# A nanobody against a ChsH2 OB-fold protein

The target was a ChsH2 C-terminal OB-fold domain-containing protein from Pseudomonadota.

Target sequence: MAEIRPDLEYLSFLNEGKFCIQRSSGSGKYVFYPRTIAPGSGLDDLEWVEADGRGTVYSTTTVRARPPKSDYNVSLIQLQEGPRMMSRVEGVAPDAVCIGMPVKARILIEGDEPPYIVFDPA

Starting nanobody, numbered sequentially rather than by an antibody scheme: QVQLVESGGGLVRPGGSLRLSCAASGSDLSFYNVGWYRQAPGKQRELVARIDFEDDTYYADSVKGRFTISRDNAKNAVYLQMNSLKPEDTAVYYCNALDAIRPGLEYWGQGTQVTVSS

The two are predicted to dock like this:
């Protein structure tokens, strides 16, 4: 018997082309990273809802890579719904990513790798 | 690749305390959601505690108030302070890390034995 794994449910939605996050049915507050118990309240009233995908860069840092790999950013994205998530902004140089920059989520699938969310400038 | 090494397990009497450590190499744990799981003989592995990259925590009901998970990014390590230990806490304890950007990437340590016995 497999344990309940909210992280696997999240990946399943991504494989279907849906970016879903959790929301407490009692409080209406959104939650990310995936979990079984709502933070604060301690209730198990989390439900999956499709996220809008818009957000802003809350913080960013540059990770230096060795050639031939390029440097990249690691950014915390403030989702419109409220939660923050760690990701990266694509399509711009790392030094062009700035706090407050509007972004939009995109599901990224690379070959046989598990899907994940990246963000594009909006 | 990330390598996780647990330490701090051992034999302890009921009511005693232990502190488990999960040290990482090959990557920075500040980019990971980290958890402690345990598995007793003949039982399924269960999540005990988790700390995400923003230091929000989760605890299984069976350990709330007795166990504390914490992160030290400077030492690239996560800890589980286990107080008021009971025989029911006897298990192999495993450190688990999920990449915060790519949560399909999951890493496990080899485990450390905790035995609570008279």
């Amino acid at each position: 018997m497999a344990e309940i794994r909210p992280d696997l449910e999240y990946l399943s939605f991504l494989n279907e082309g849906k970016f879903c996050i959790q929301r407490s049915s009692g409080s209406g507050k959104y939650v990310f990273y995936p979990r079984t118990i709502a933070p604060g309240s301690g209730l198990d009233d989390l439900e999956w809802v499709e996220a809008d995908g818009r957000g802003t860069v809350y913080s960013t840092t540059t990770v230096r890579a060795r050639p031939p790999k390029s440097d990249y950013n690691v950014s915390l994205i403030q989702l419109q719904e409220g939660p923050r998530m760690m990701s990266r902004v694509e399509g711009v140089a790392p030094d062009a990513v700035c706090i407050g920059m509007p972004v939009k989520a995109r599901i990224l699938i690379e070959g046989d790798e598990p899907p994940y969310i990246v963000f594009d400038p909006a | 690749q990330v390598q996780l090494v647990e330490s701090g397990g051992g034999l302890v009497r009921p009511g005693g305390s232990l502190r488990l450590s999960c040290a990482a190499s090959g990557s920075d744990l500040s980019f990971y959601n980290v958890g402690w799981y345990r598995q007793a003989p003949g039982k399924q592995r269960e999540l005990v505690a988790r700390i995400d990259f923003e230091d929000d925590t989760y605890y299984a009901d069976s350990v709330k108030g007795r166990f504390t998970i914490s992160r030290d990014n400077a030492k690239n390590a996560v800890y589980l302070q286990m107080n008021s230990l009971k025989p029911e806490d006897t298990a192999v304890y495993y450190c688990n890390a999920l990449d915060a950007i790519r949560p399909g990437l999951e890493y496990w340590g080899q485990g450390t034995q905790v035995t609570v016995s008279s």

Every structure and outcome here was computed, so each verdict reflects the score of a predicted interface and not a measurement.

## CDR3 and its surroundings

Trial 1, A100V+G104W, sharply reduced predicted binding relative to the starting design. In the binder's CDR3, Ala100 had rested against target Met86, while Gly104 grazed target Leu11 and Pro114. The variant could not be placed reliably, perhaps because one or both larger side chains lacked room.

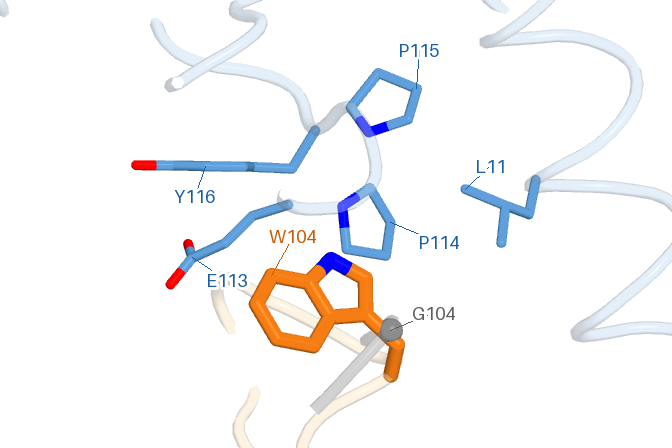
G104W is shown near target Leu11, Pro114 and Tyr116, with the old side chain gray, the new one orange and target residues blue. In every panel, a dashed line is a polar contact in that particular model; the text follows the consensus of the predictions, so the two can differ.

In trial 2, I101F+G104L was predicted to be very harmful. The binder's Ile101 had nestled among target Val74, Met86, Ser87 and Tyr116, and the variant had no dependable pose. A flat ring may fit that patch poorly, although the substitution at 104 could equally have been responsible.

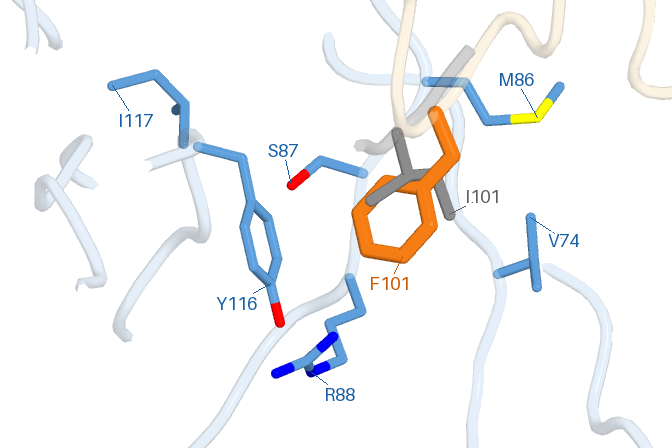
I101F is shown among target Val74, Met86, Ser87 and Tyr116.

Trial 3, N33D+P103L, was far inferior by the score. In CDR1, the binder's Asn33 had leaned on target Tyr33, which aspartate only brushed. Leucine at 103 kept proline's contact with target Tyr10 and also reached Tyr33 and Pro34. Elsewhere, the salt bridge from binder Glu54 to target Arg84 disappeared, as did contacts with target Met1 and Ile37.

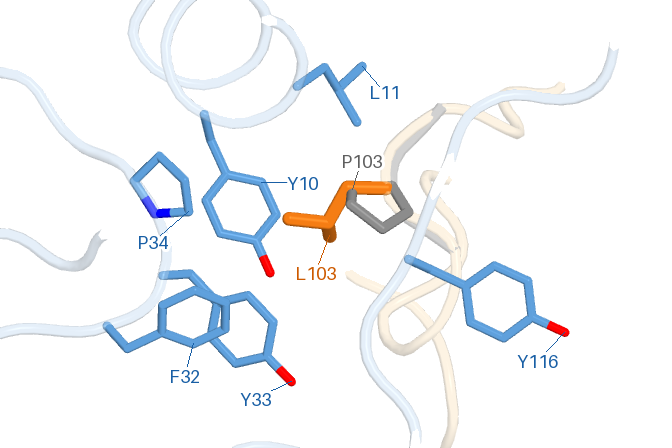
P103L is shown beside target Tyr10, Tyr33 and Pro34.

## CDR1 and CDR2

With F31Y+D52E in trial 4, predicted binding improved. Tyrosine at 31 touched target Val74 and Met86, just as phenylalanine had. In CDR2, Asp52 had hardly reached target Arg35, whereas Glu52 formed a salt bridge with it and lay against target Tyr33. Binder Arg50 also gained a hydrogen bond to the backbone of target Pro34. Glutamate's extra methylene was the likely benefit, though it was not tested alone. Both substitutions were carried forward in the best design so far.

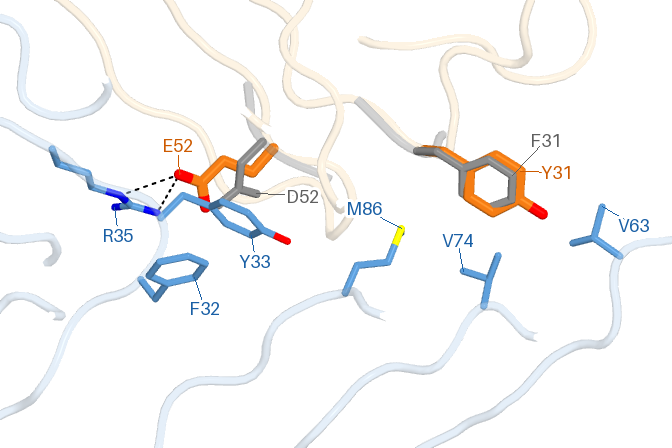
F31Y and D52E are shown with target Tyr33, Arg35, Val74 and Met86.

Trial 5, N33D+Y58F, greatly reduced predicted binding and left no trustworthy pose. Binder Tyr58 had no consistent target contact in the best design so far, so suspicion fell more on the binder's Asp33, which would put a charge beside the ring of target Tyr33.

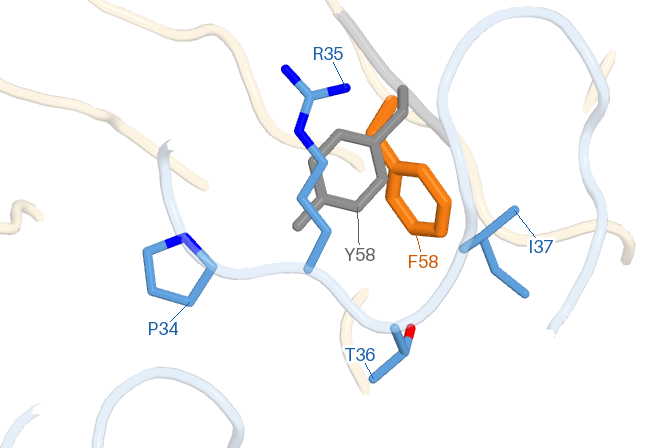
Y58F is shown near target Pro34, Arg35 and Ile37, with the variant laid onto the earlier design's pose.

Y31F+F53M, in trial 6, was much inferior by the score. Position 31 kept its partners. Binder Phe53 had spanned target Tyr33, Leu76 and Met86, but methionine missed Tyr33. The pose moved, binder Arg50 and Ala100 lost their hydrogen bonds to the target, and binder Arg102 came near the like charge of target Arg88. A rigid ring at 53 may have helped hold the orientation.

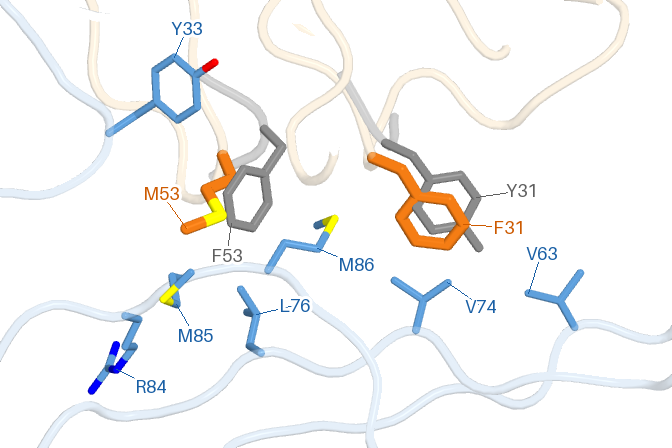
Y31F and F53M are shown with target Tyr33, Val74, Leu76 and Met86.

## The binder's arginines and the region around target Tyr33

Trial 7, S30V+R102Y, was predicted to be harmful. Either residue at CDR1 position 30 only skimmed target Met86. Tyrosine at 102 stayed against target Tyr116 but exchanged arginine's salt bridge with target Glu113 for a hydrogen bond to Arg88. Binder Pro103 gained contacts while Ile101 left target Val74, apparently a poor trade overall.

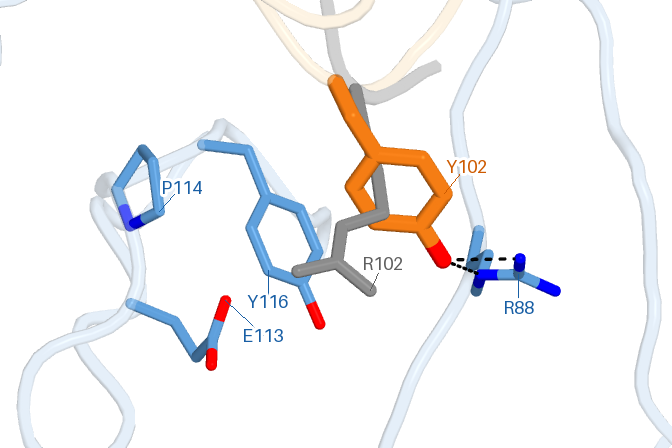
R102Y is shown among target Arg88, Glu113 and Tyr116.

Predicted binding was heavily reduced by R50D+R102F in trial 8, and no reliable complex emerged. Binder Arg50 had paired with target Asp7, and Arg102 with target Glu113. The substitutions removed both positive charges, and aspartate at 50 may also have been repelled by Asp7.

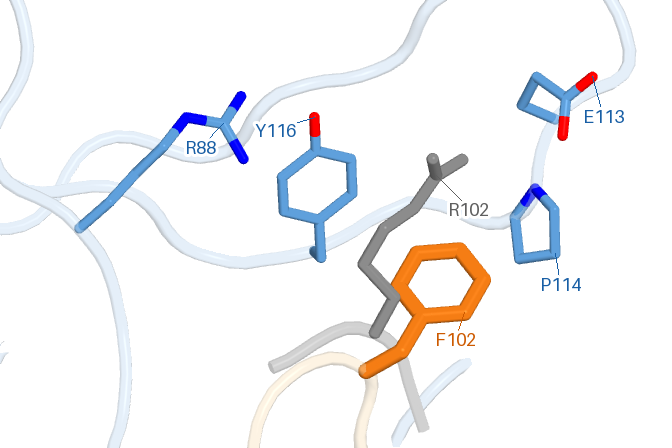
R102F is shown near target Arg88, Glu113 and Tyr116.

In trial 9, N33G+A100V proved far inferior by the score. Glycine at 33 lost hold of target Tyr33. Valine at 100 still touched target Tyr33 and Met86, but lacked alanine's backbone hydrogen bond to Tyr33. Binder Arg50 lost its bond to target Pro34, and Asp56 replaced Glu52 as the binder's partner for target Arg35. This region seemed sensitive to side-chain size.

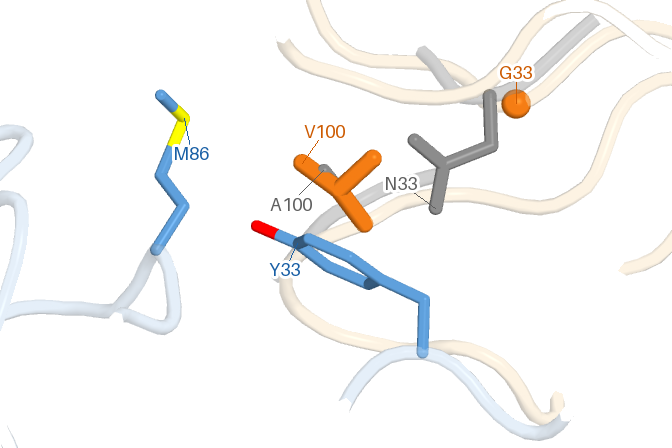
A100V and N33G are shown beside target Tyr33 and Met86.

Trial 10, Y31F+N33D, was predicted to be strongly harmful, with no credible pose. Phenylalanine at 31 had reached target Val74 and Met86 in the starting design, so aspartate in place of the binder's Asn33 was again the likelier problem.

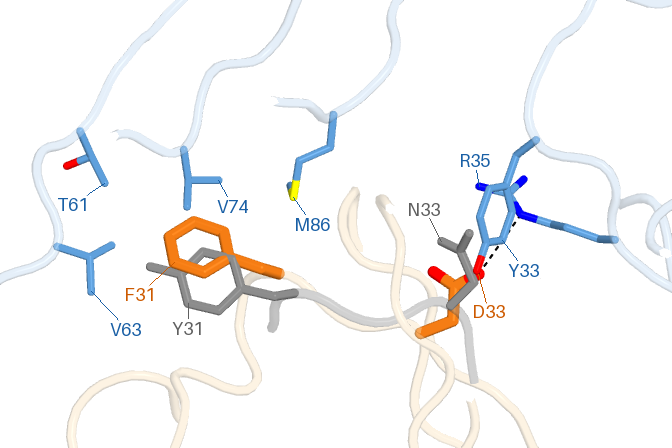
Y31F and N33D are shown with target Tyr33, Val74 and Met86.

F53L+Y58N reduced predicted binding by a wide margin in trial 11. Leucine at 53 retained target Tyr33 and Met86 but missed Leu76, while asparagine at 58 only grazed target Arg35. CDR3 lost its hydrogen bond to target Tyr33, its contact with Val74 and its salt bridge to Glu113. Like methionine, leucine covered only part of phenylalanine's patch, which may have unsettled the neighboring loop.

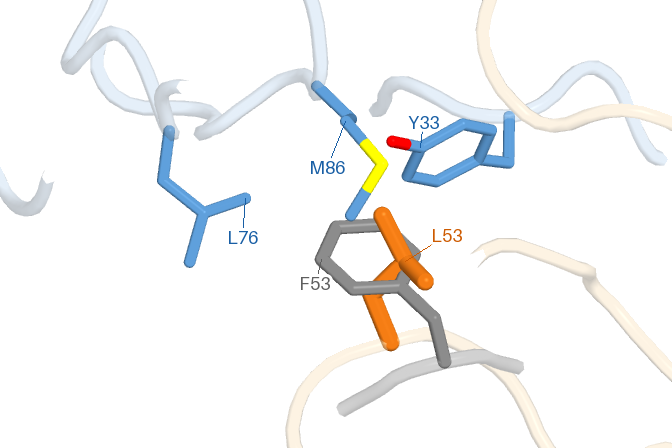
F53L is shown with target Tyr33, Leu76 and Met86.

Trial 12, R50A+R102W, was also far inferior by the score and gave no dependable placement. Neither new side chain could pair with target Asp7 or Glu113. Since alanine is neutral, charge repulsion at 50 was evidently not needed for such a result.

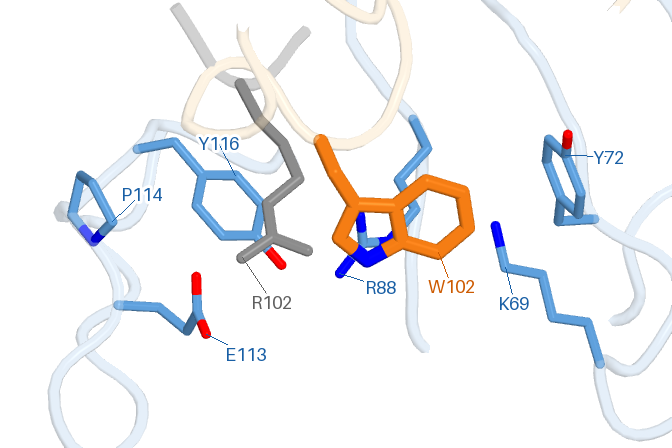
R102W is shown near target Arg88, Glu113 and Tyr116.

In trial 13, N33G+R50H was predicted to be very harmful. Neither new residue held a stable contact, so the links from these positions to target Tyr33, Asp7 and Pro34 vanished. Histidine, shorter and mostly uncharged, was probably a weak stand-in for arginine. A new contact between binder Leu105 and target Pro114 did not compensate.

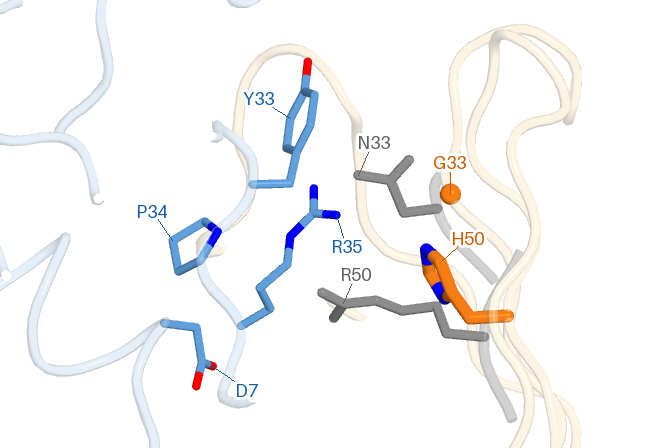
R50H and N33G are shown with target Asp7, Tyr33 and Pro34.

## Along CDR3 and across the neighboring loops

Trial 14, L98D+A100R, severely reduced predicted binding, and the pose became uncertain. Binder Leu98 had lain against target Asp7, so aspartate there risked repulsion. Arginine at 100 would have needed much more room beside target Tyr33 and Met86 than alanine did.

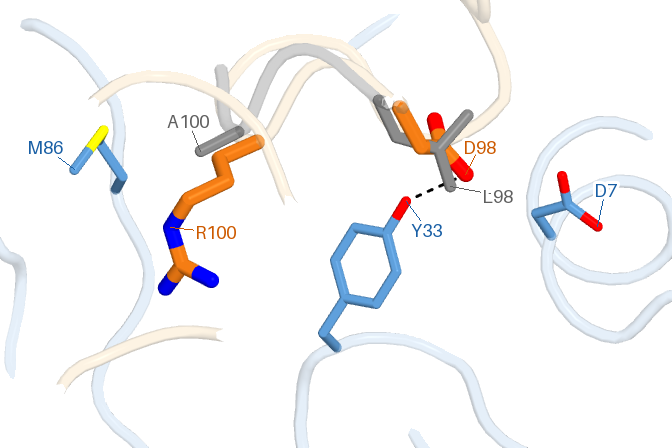
A100R and L98D are shown with target Asp7, Tyr33 and Met86.

L98I+G104E, in trial 15, was far inferior by the score. Isoleucine at 98 made only glancing contact with target Asp7, and binder Ile101 slipped from target Val74. Glutamate at 104 settled against target Pro114, and binder Asp56 paired with target Arg35. These modest changes did not explain so large a drop.

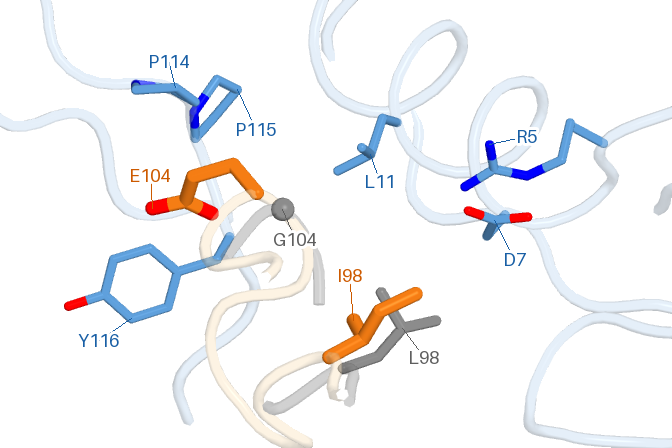
G104E and L98I are shown with target Asp7, Leu11 and Pro114.

Predicted binding was greatly reduced in trial 16, with N33F+G104D. Phenylalanine at 33 still met target Tyr33, and aspartate at 104 touched target Pro114, but the binder shifted. Its Phe53 left target Tyr33, Ile101 left Val74, and Arg50 lost the hydrogen bond to Pro34. Added bulk at either site may have displaced it.

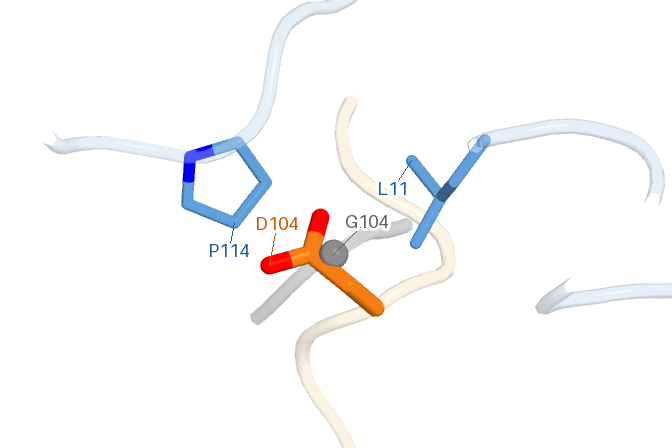
G104D is shown beside target Leu11 and Pro114.

Trial 17, Y31F+E54D, was predicted to be helpful. Phenylalanine at 31 kept target Val74 and Met86. Shortening Glu54 in CDR2 gave up a contact with target Leu76 and a salt bridge to Arg84, while binder Asp56 gained a bridge to target Arg35. That bridge had also appeared in inferior variants, so the contacts did not fully explain the gain. Both substitutions were kept in the best design so far. The result also suggested that Y31F had not been the main problem in trials 6 and 10.

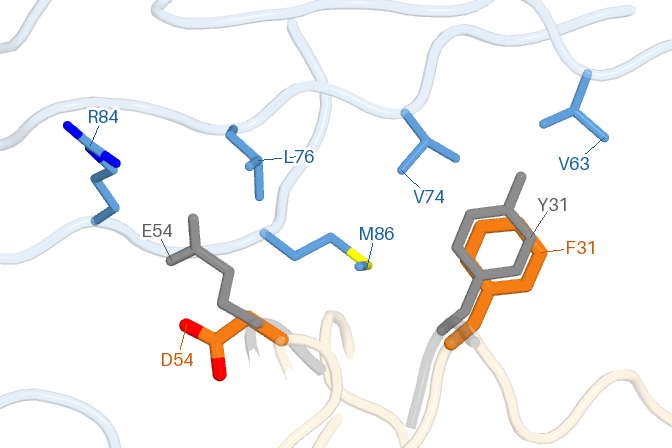
Y31F and E54D are shown with target Val74, Leu76, Arg84 and Met86.

In trial 18, R102N+G104S was inferior by the score. Asparagine at 102 stayed on target Tyr116 and bonded to the backbone of target Pro114, which serine at 104 also touched, but the salt bridge to Glu113 was gone. Binder Asp56 and Leu98 lost target Arg35 and Asp7, respectively. A neutral hydrogen bond apparently could not offset these losses.

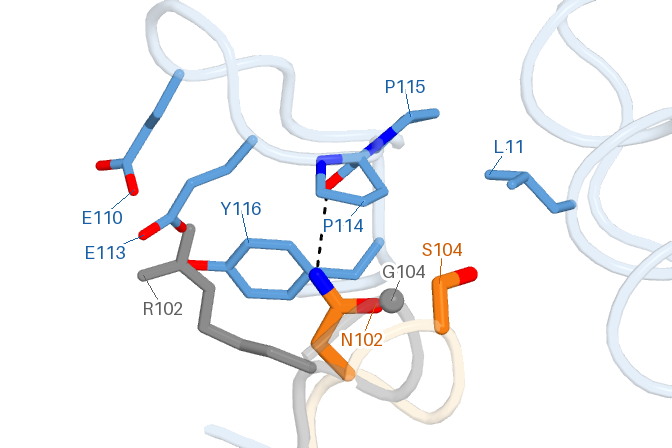
R102N and G104S are shown with target Glu113, Pro114 and Tyr116.

Trial 19, Y58K+A100Y, was predicted to be highly harmful and yielded no reliable pose. Binder Tyr58 by then rested on target Arg35, where lysine would bring a like charge. Tyrosine at 100 may have crowded target Tyr33 and Met86.

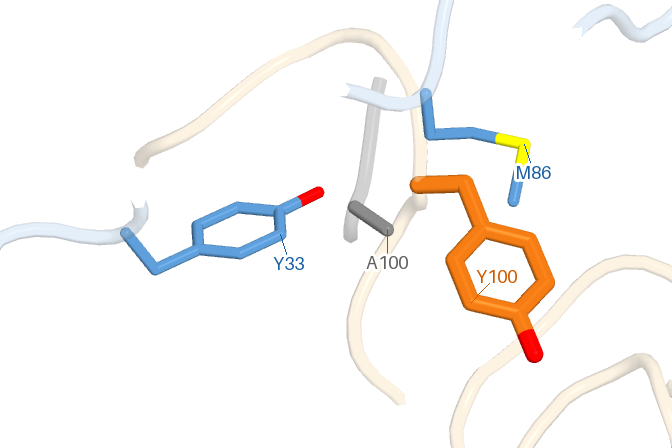
A100Y is shown beside target Tyr33 and Met86.

## The interface as a whole

The best design overall came from trial 17. With position 31 back to phenylalanine, it differed from the start only by D52E+E54D. It was superior to the start by the score, and its predicted interface was moderately confident.

Final sequence: QVQLVESGGGLVRPGGSLRLSCAASGSDLSFYNVGWYRQAPGKQRELVARIEFDDDTYYADSVKGRFTISRDNAKNAVYLQMNSLKPEDTAVYYCNALDAIRPGLEYWGQGTQVTVSS

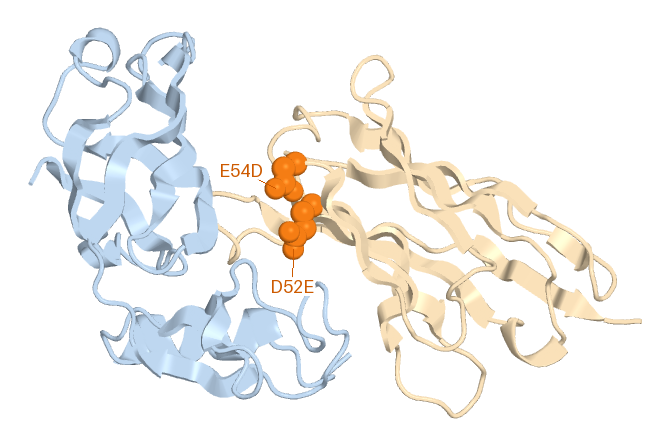
The whole final complex is shown with the target pale blue, the binder pale orange and the side chains that differ from the start as orange spheres.

Because substitutions came in pairs, preferences at single positions remained inferences. The predictions favored a hydrophobic center around target Met86, built from an aromatic residue at binder position 31, phenylalanine at 53, a small alanine at 100 and isoleucine at 101. Binder Leu98 and Pro103 extended the contact to target Asp7 and Tyr10.

Around that center, they favored complementary charges: binder Glu52 and Asp56 toward target Arg35, Arg102 toward Glu113, and Glu106 toward Arg5. They also favored keeping Arg50, which had paired with target Asp7, whereas the bridge from binder position 54 to target Arg84 appeared dispensable.

The predictions argued against replacing the binder's Asn33, enlarging Ala100 or Gly104, removing the ring at 53, or giving up either Arg50 or Arg102, since every variant with one of those changes had reduced predicted binding.